Biochemist: The target is the TIGR02450 family Trp-rich protein from Fluviicoccus keumensis: MKPILNGPVMPSPVRLNPRKLHLSKWTAVQPQRKELHFLVTRVLLPDDPAQPITDVEMEAVYSHRRFILPWKALTDTAVWRQGWH

The starting nanobody, numbered sequentially along its chain, is: QVQLVESGGGLVQAGGSLRLSCAASGRISDFDAVGWFRQAPGKEREIVGAIRITPGSKYYADSVRGRVTISRDYAQNTVYLQMNSLKPEDTAVYYCAADRDTRYGFSISPEGYDYWGQGTQVTVSS

The two are predicted to dock like this:
């Protein structure tokens, strides 16, 4: 029996620097609409530069569909894997 | 099954304002996102802006940023597009669209939206 402090091992959150996400490549772990590979096309800067960066614009490589995603969503390894795989 | 109806279009002088409405036949809280798109003759349908219904995050295309505001009214099941400082290049048919799948955020491309209104004409004279 594991002690409570040694309960199920949770993966460490992926740590990202949103200022470095431009042109980063991503793979959907469970692809939808045949959209497997993605590219960060823009890091959306807030109007007030004192505010944190919250969003990126992404493009699905296959369909060229663009969408807005909170960059922290990319840290969810159940959904995203860094790189094209 | 879900119907979206745009209204509020018309003829306006450059520099003027219009408010477009997108009324849903069901609850707008059942959508993840609503987008406003426009299409000028001979051009592709393009994003104007979008709102994630919950929590209310918004996106505006660069060509309209600072001139448009999207808002929602849960009681009326309506999403609004307020357009100010209108220019002749804003002349187009304006469409609202809704999406129920925002697993990857919310789409700014038309193909990410499953439900579409029939459109309302906006004409901006110089």
């Amino acid at each position: 029996m594991k002690p409570i402090l040694n309960g199920p091992v949770m993966p460490s959150p992926v740590r990202l620097n949103p200022r470095k996400l431009h042109l980063s490549k991503w793979t959907a772990v469970q692809p939808q609409r045949k959209e497997l590979h993605f590219l960060v096309t823009r890091v959306l800067l807030p109007d007030d530069p004192a505010q944190p960066i919250t969003d990126v614009e992404m493009e699905a490589v296959y369909s060229h569909r663009r969408f807005i995603l909170p960059w922290k969503a990319l840290t969810d390894t159940a959904v995203w894997r860094q790189g094209w795989h | 099954q879900v119907q979206l109806v745009e209204s509020g279009g018309g003829l306006v002088q450059a520099g003027g304002s219009l408010r477009l409405s997108c009324a849903a036949s069901g609850r707008i809280s059942d959508f993840d996102a609503v987008g406003w798109f426009r299409q000028a003759p001979g051009k592709e349908r393009e994003i104007v802006g979008a709102i994630r219904i919950t929590p209310g995050s918004k996106y505006y295309a660069d060509s309209v940023r600072g001139r448009v505001t999207i808002s929602r009214d849960y009681a009326q099941n309506t999403v609004y597009l307020q357009m100010n400082s209108l220019k002749p290049e804003d002349t187009a048919v304006y469409y609202c669209a809704a999406d129920r799948d925002t697993r990857y955020g919310f789409s700014i491309s038309p193909e990410g939206y499953d439900y579409w209104g029939q459109g309302t004409q906006v004409t901006v004279s110089s």

Structural biologist: Every structure and binding outcome here is computed; none is measured.

Biochemist: Tell me whether Y104N, in the binder's CDR3, affects binding.

Structural biologist: It seems to: predicted binding weakens sharply. Tyr104 rests against the target's Phe67, Val79 and Trp80, which the shorter asparagine may cover poorly. No reliable pose emerges, so the starting design remains the baseline.

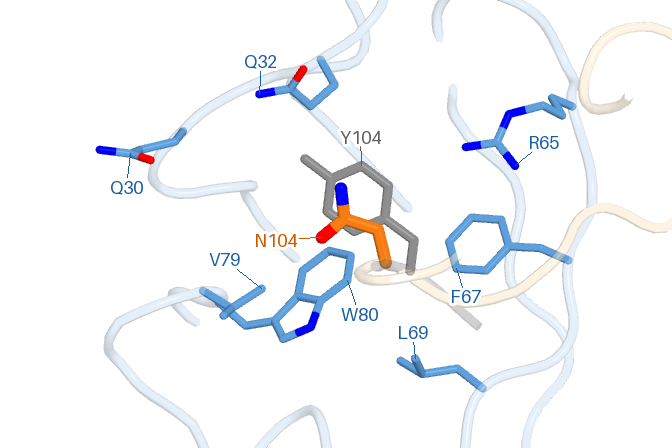
Y104N laid onto the earlier pose, with the old side chain gray, the new one orange and target residues, including Phe67 and Trp80, blue. In every panel, a dashed line is a polar contact in that particular model; the text follows the consensus of the predictions, so the two can differ.

Biochemist: I'm curious whether F106R/S107L, also in CDR3, holds the target more firmly.

Structural biologist: No, far less firmly in the prediction. Phe106 lies against the target's Ile68 and hydrogen-bonds to it, backbone to backbone. The variant sits differently: Arg106 finds no stable partner, and Leu107, replacing a serine that only grazes the target, meets Ile68 instead. Either substitution could be responsible.

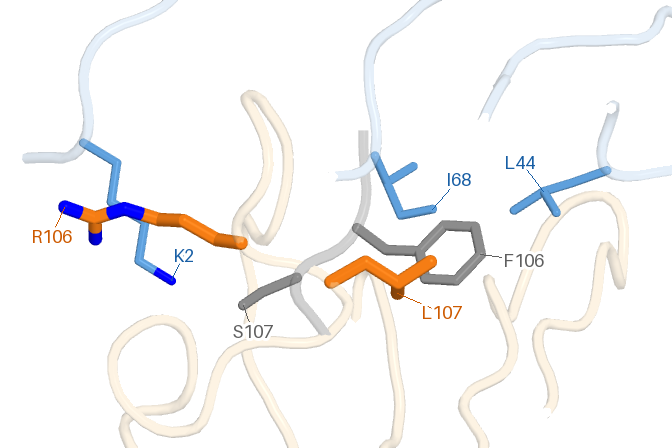
F106R/S107L near the target's Leu44 and Ile68, with the old binder laid onto the new pose.

Biochemist: Does I108M undermine what the baseline does well?

Structural biologist: Yes, predicted binding falls steeply. The binder's Ile108 nestles against the target's Glu57, Arg66 and Ile68 and pairs its backbone with Arg66. Flexible, unbranched methionine may support that pairing less well, but its placement is uncertain.

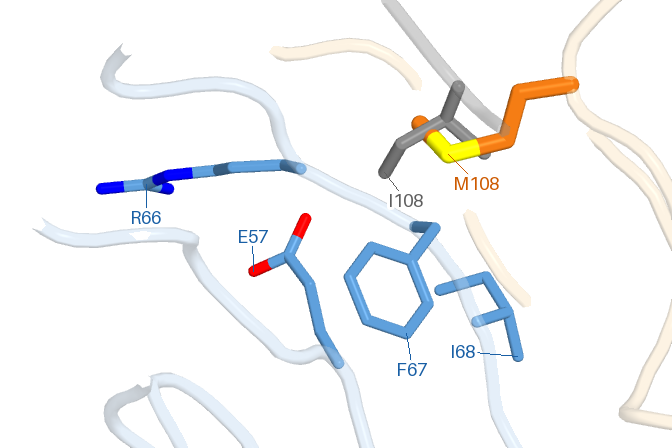
I108M beside the target's Glu57, Arg66 and Ile68.

Biochemist: True or false: with Y104T/G105L, the binder no longer binds as well.

Structural biologist: True, it is predicted to bind far less well. The ring at 104 goes, and leucine adds bulk where Gly105 skims the target's Ile68 and Leu69. Without a dependable pose, I can't separate those effects.

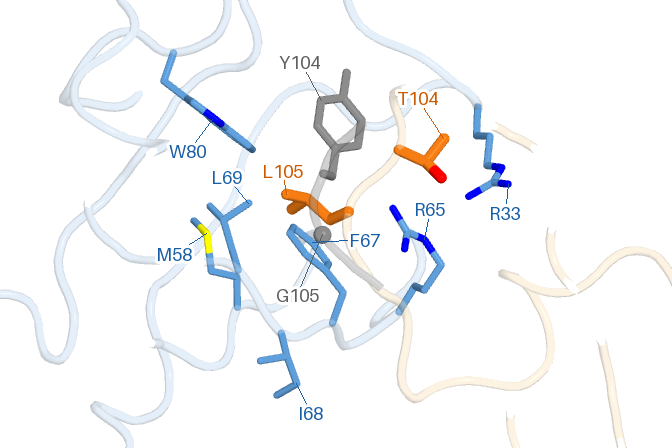
Y104T/G105L laid onto the earlier pose, near the target's Phe67, Ile68, Leu69 and Trp80.

Biochemist: Tell me whether S109F affects binding.

Structural biologist: It seems to: computed binding weakens greatly. The binder's Ser109 touches the target's Arg65 and hydrogen-bonds to the Arg66 backbone. Phenylalanine has no hydroxyl and may be too large here, though the model cannot settle on a pose.

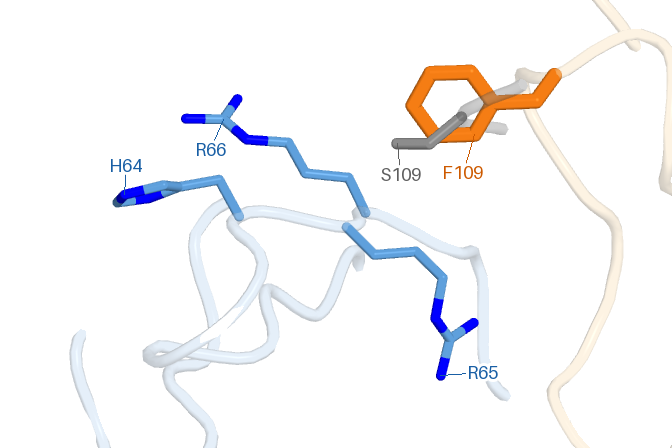
S109F beside the target's His64, Arg65 and Arg66.

Biochemist: Would Y59M/G105L leave the target more firmly bound?

Structural biologist: No, much less firmly, by the prediction. Tyr59, in CDR2, leans on the target's Ile68, and methionine removes that flat surface. Leucine again replaces Gly105, and the pose is unresolved, so the cause stays open. The baseline is still the starting design.

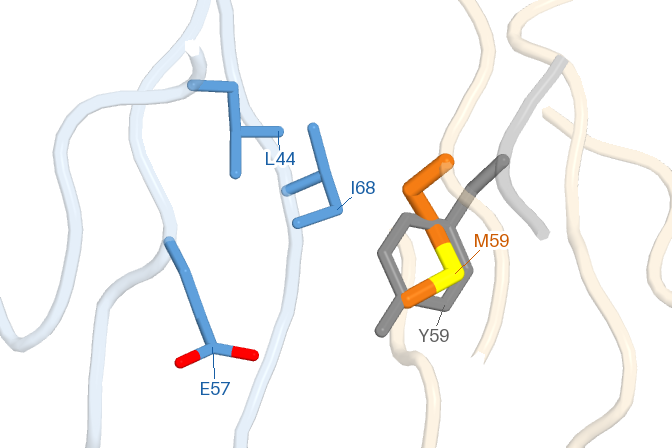
Y59M near the target's Leu44, Glu57 and Ile68.

Biochemist: Does S109T undermine the baseline?

Structural biologist: No, it builds on it: predicted binding improves, making this the new baseline. Thr109 keeps a hydrogen bond to the target's Arg66 backbone, though the backbone-to-backbone one drops out, and presses on Arg66 rather than Arg65. The binder's Ser107 gains a hydrogen bond to that Arg65. Threonine probably suits the site by keeping the hydroxyl while adding only a methyl.

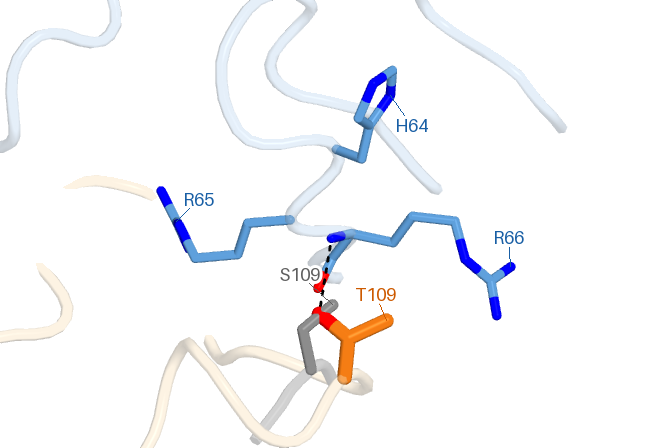
S109T beside the target's Arg65 and Arg66.

Biochemist: True or false: with R103P/F106I, the binder no longer matches that baseline.

Structural biologist: False; it is predicted to bind better, and both substitutions carry forward. Pro103 meets the target's Gln32 as arginine does, while Ile106 keeps the backbone bond to the target's Ile68 without phenylalanine's packing. The contacts don't explain the gain. Proline may stiffen the loop, or isoleucine may favor an extended backbone, but neither is tested alone.

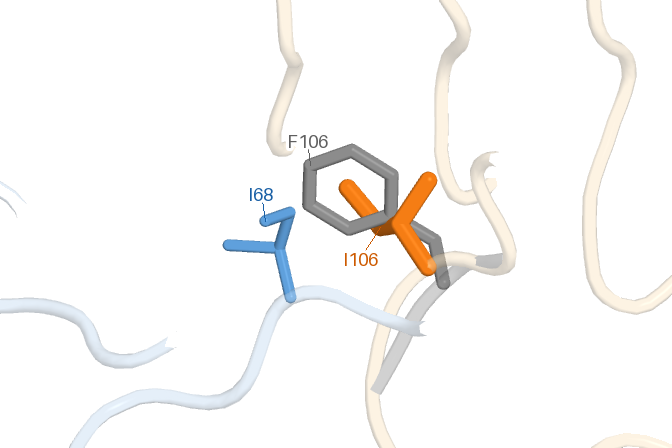
F106I beside the target's Ile68.

Biochemist: Tell me whether K58T/D101N affects binding.

Structural biologist: It doesn't appear to, in the prediction, so the baseline stands. CDR2 position 58 has no lasting contact either way. Asn101 loses Asp101's backbone hydrogen bond with the target's Arg33, but the binder's Pro103 and Ser107 make new contacts with the target's Arg65, perhaps compensating.

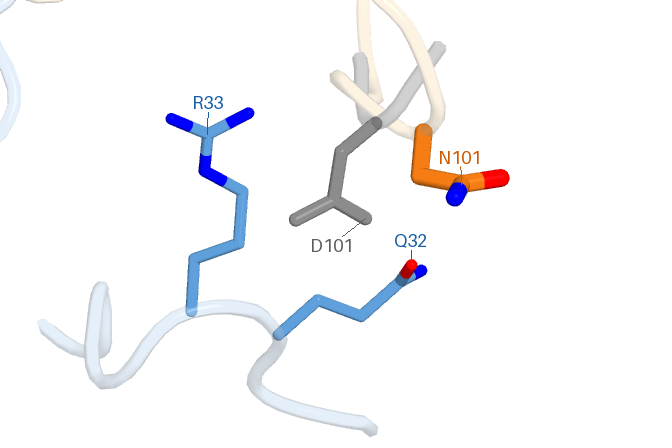
D101N near the target's Gln32 and Arg33.

Biochemist: I'm curious whether Y104E gives a firmer hold.

Structural biologist: No, it is modelled as about equally firm, and isn't kept. Tyr104 here contacts the target's Phe67 and Trp80; glutamate instead lies against Leu69 and hydrogen-bonds to Trp80. So this baseline can do without the ring. Glutamate may reach where asparagine cannot, though asparagine is tried only on the starting design.

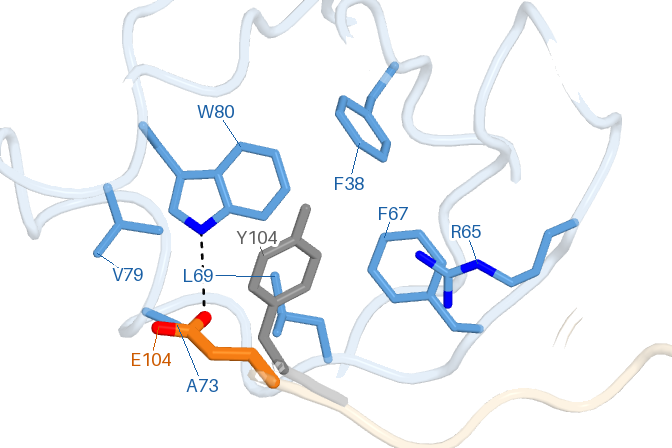
Y104E among the target's Phe67, Leu69 and Trp80.

Biochemist: Does D101N/T102S undermine the baseline?

Structural biologist: No, predicted binding keeps pace, and the baseline stays. This time Asn101 retains the backbone bond with the target's Arg33, while Ser102, like threonine, only brushes Arg33 and Arg65. The charge at 101 seems dispensable.

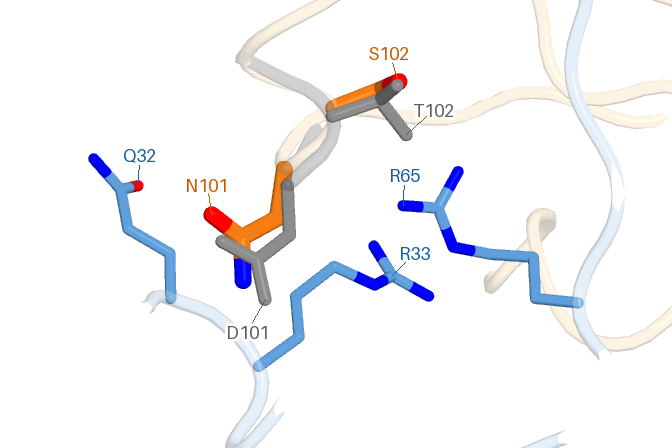
D101N/T102S near the target's Arg33 and Arg65.

Biochemist: True or false: with P103V, the binder no longer binds as well.

Structural biologist: False; it is predicted to bind about as well. Valine keeps the contact with the target's Gln32 and adds Arg33, while the binder's Tyr104 reaches the target's Phe38. Proline stays, but its rigidity looks unnecessary, since another compact nonpolar residue serves.

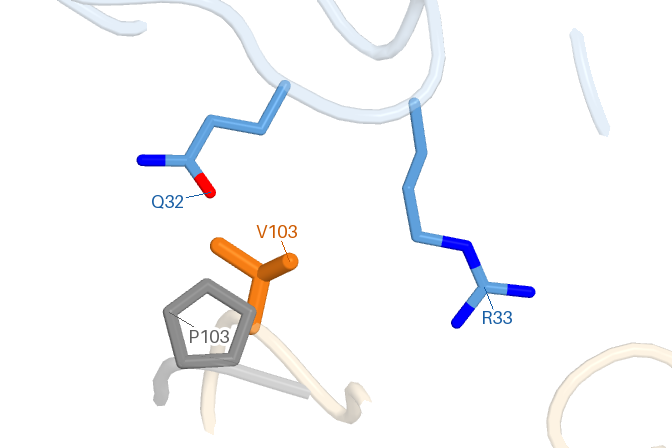
P103V beside the target's Gln32 and Arg33.

Biochemist: Tell me whether Y59F/S107M affects binding.

Structural biologist: It seems to: predicted binding weakens, so neither is kept. Phe59 keeps the target's Ile68 and adds Leu44. Met107 trades serine's hydrogen bond to the target's Arg65 for packing on Arg65 and Phe67. The binder also loses Asp101's bond with Arg33 and Glu111's contact with Arg65. The extra nonpolar contact may not repay those losses.

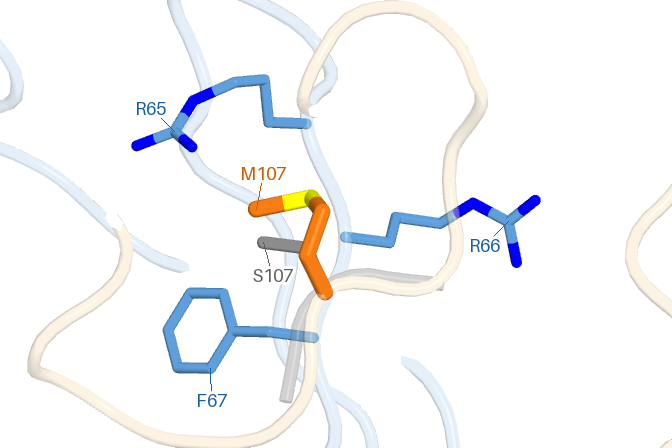
S107M beside the target's Arg65, Arg66 and Phe67.

Biochemist: Would I108L/G112R hold the target more firmly?

Structural biologist: No, far less firmly in the model. Leu108 preserves isoleucine's contacts and adds the target's Phe67. Arg112, replacing a barely engaged glycine, forms a salt bridge with the target's Glu35 and a hydrogen bond to Ser63, but sits close to the positive Arg33 and Arg65. The binder's Thr109 and Glu111 lose packing too. Repulsion is plausible, though leucine may contribute.

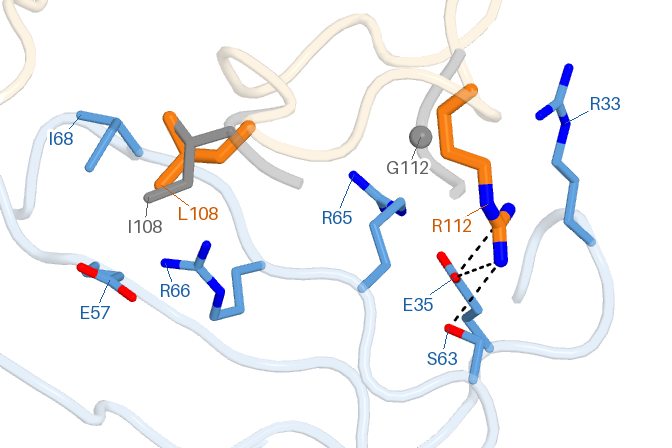
I108L/G112R among the target's Arg33, Glu35, Arg65 and Arg66.

Biochemist: Does G105W/G112A undermine the baseline?

Structural biologist: Yes, severely, according to the prediction. Trp105 settles against the target's Phe67 and Leu69, which glycine only skims, and Ala112 hardly reaches the target. The binder's Tyr104 swaps Phe67 for the target's Ala73, while Asp101 and Pro103 lose their holds on Arg33 and Gln32. Replacing either glycine might distort the loop.

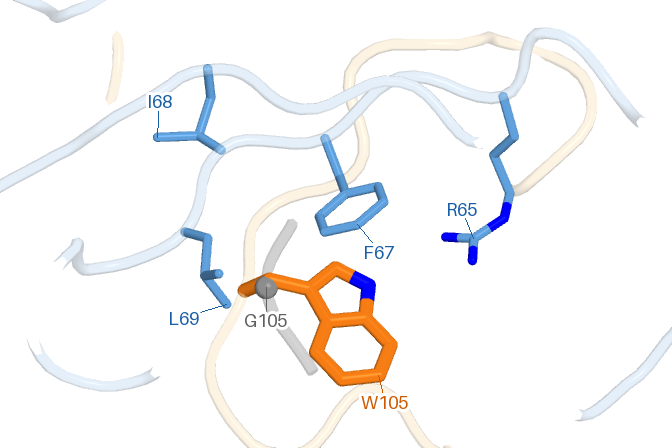
G105W beside the target's Phe67, Ile68 and Leu69.

Biochemist: True or false: with Y104G/G105Y, the binder no longer binds as well.

Structural biologist: True, predicted binding is far weaker. Tyr105 contacts the target's Phe67 and Leu69, but Gly104 gives up the packing on Phe67 and Trp80. The binder's Asp101 and Pro103 again lose their contacts. Moving the ring one position along apparently disturbs the preceding stretch of loop.

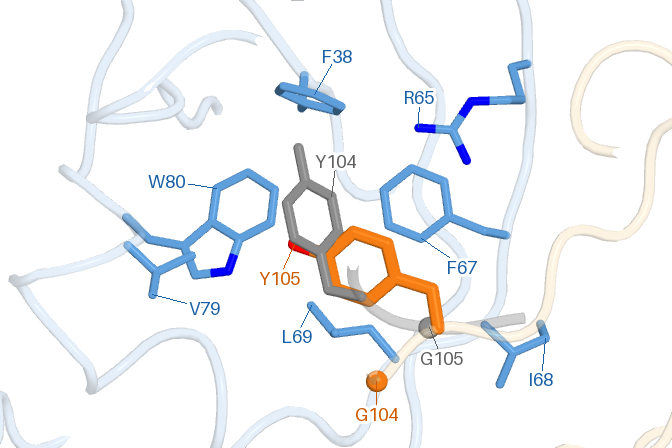
Y104G/G105Y near the target's Phe67, Leu69 and Trp80.

Biochemist: Which design is best overall?

Structural biologist: The one carrying R103P/F106I/S109T, with a confidently modelled interface and far better predicted binding than the start: QVQLVESGGGLVQAGGSLRLSCAASGRISDFDAVGWFRQAPGKEREIVGAIRITPGSKYYADSVRGRVTISRDYAQNTVYLQMNSLKPEDTAVYYCAADRDTPYGISITPEGYDYWGQGTQVTVSS

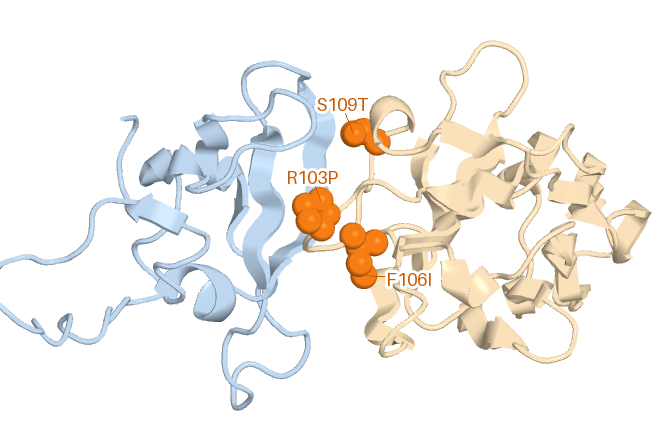
The final complex, with the target pale blue, the binder pale orange and side chains differing from the start as orange spheres.

Biochemist: What does this target want from a binder?

Structural biologist: The predictions favor a CDR3 that pairs with the target's strand, backbone to backbone, from Ile106 to Ile68 and from Ile108 to Arg66. They favor isoleucine at 108 and small hydroxyl side chains at 107 and 109, especially threonine at 109. Position 103 accepts proline or valine, and 104 seems to need a side chain reaching the target's Trp80, whether tyrosine or glutamate.

Around that core, the binder's Tyr59 contacts the target's Ile68, and its Asp62, Arg65 and Asp99 form salt bridges with the target's Arg42, Asp47 and Arg33, respectively, though those three are never varied.

The predictions argue against asparagine at 104, methionine at 108 and phenylalanine at 109. Glycines 105 and 112 look best left alone: every variant replacing one fares far worse, although always alongside another substitution. Added packing doesn't appear to help when the loop's existing contacts are lost.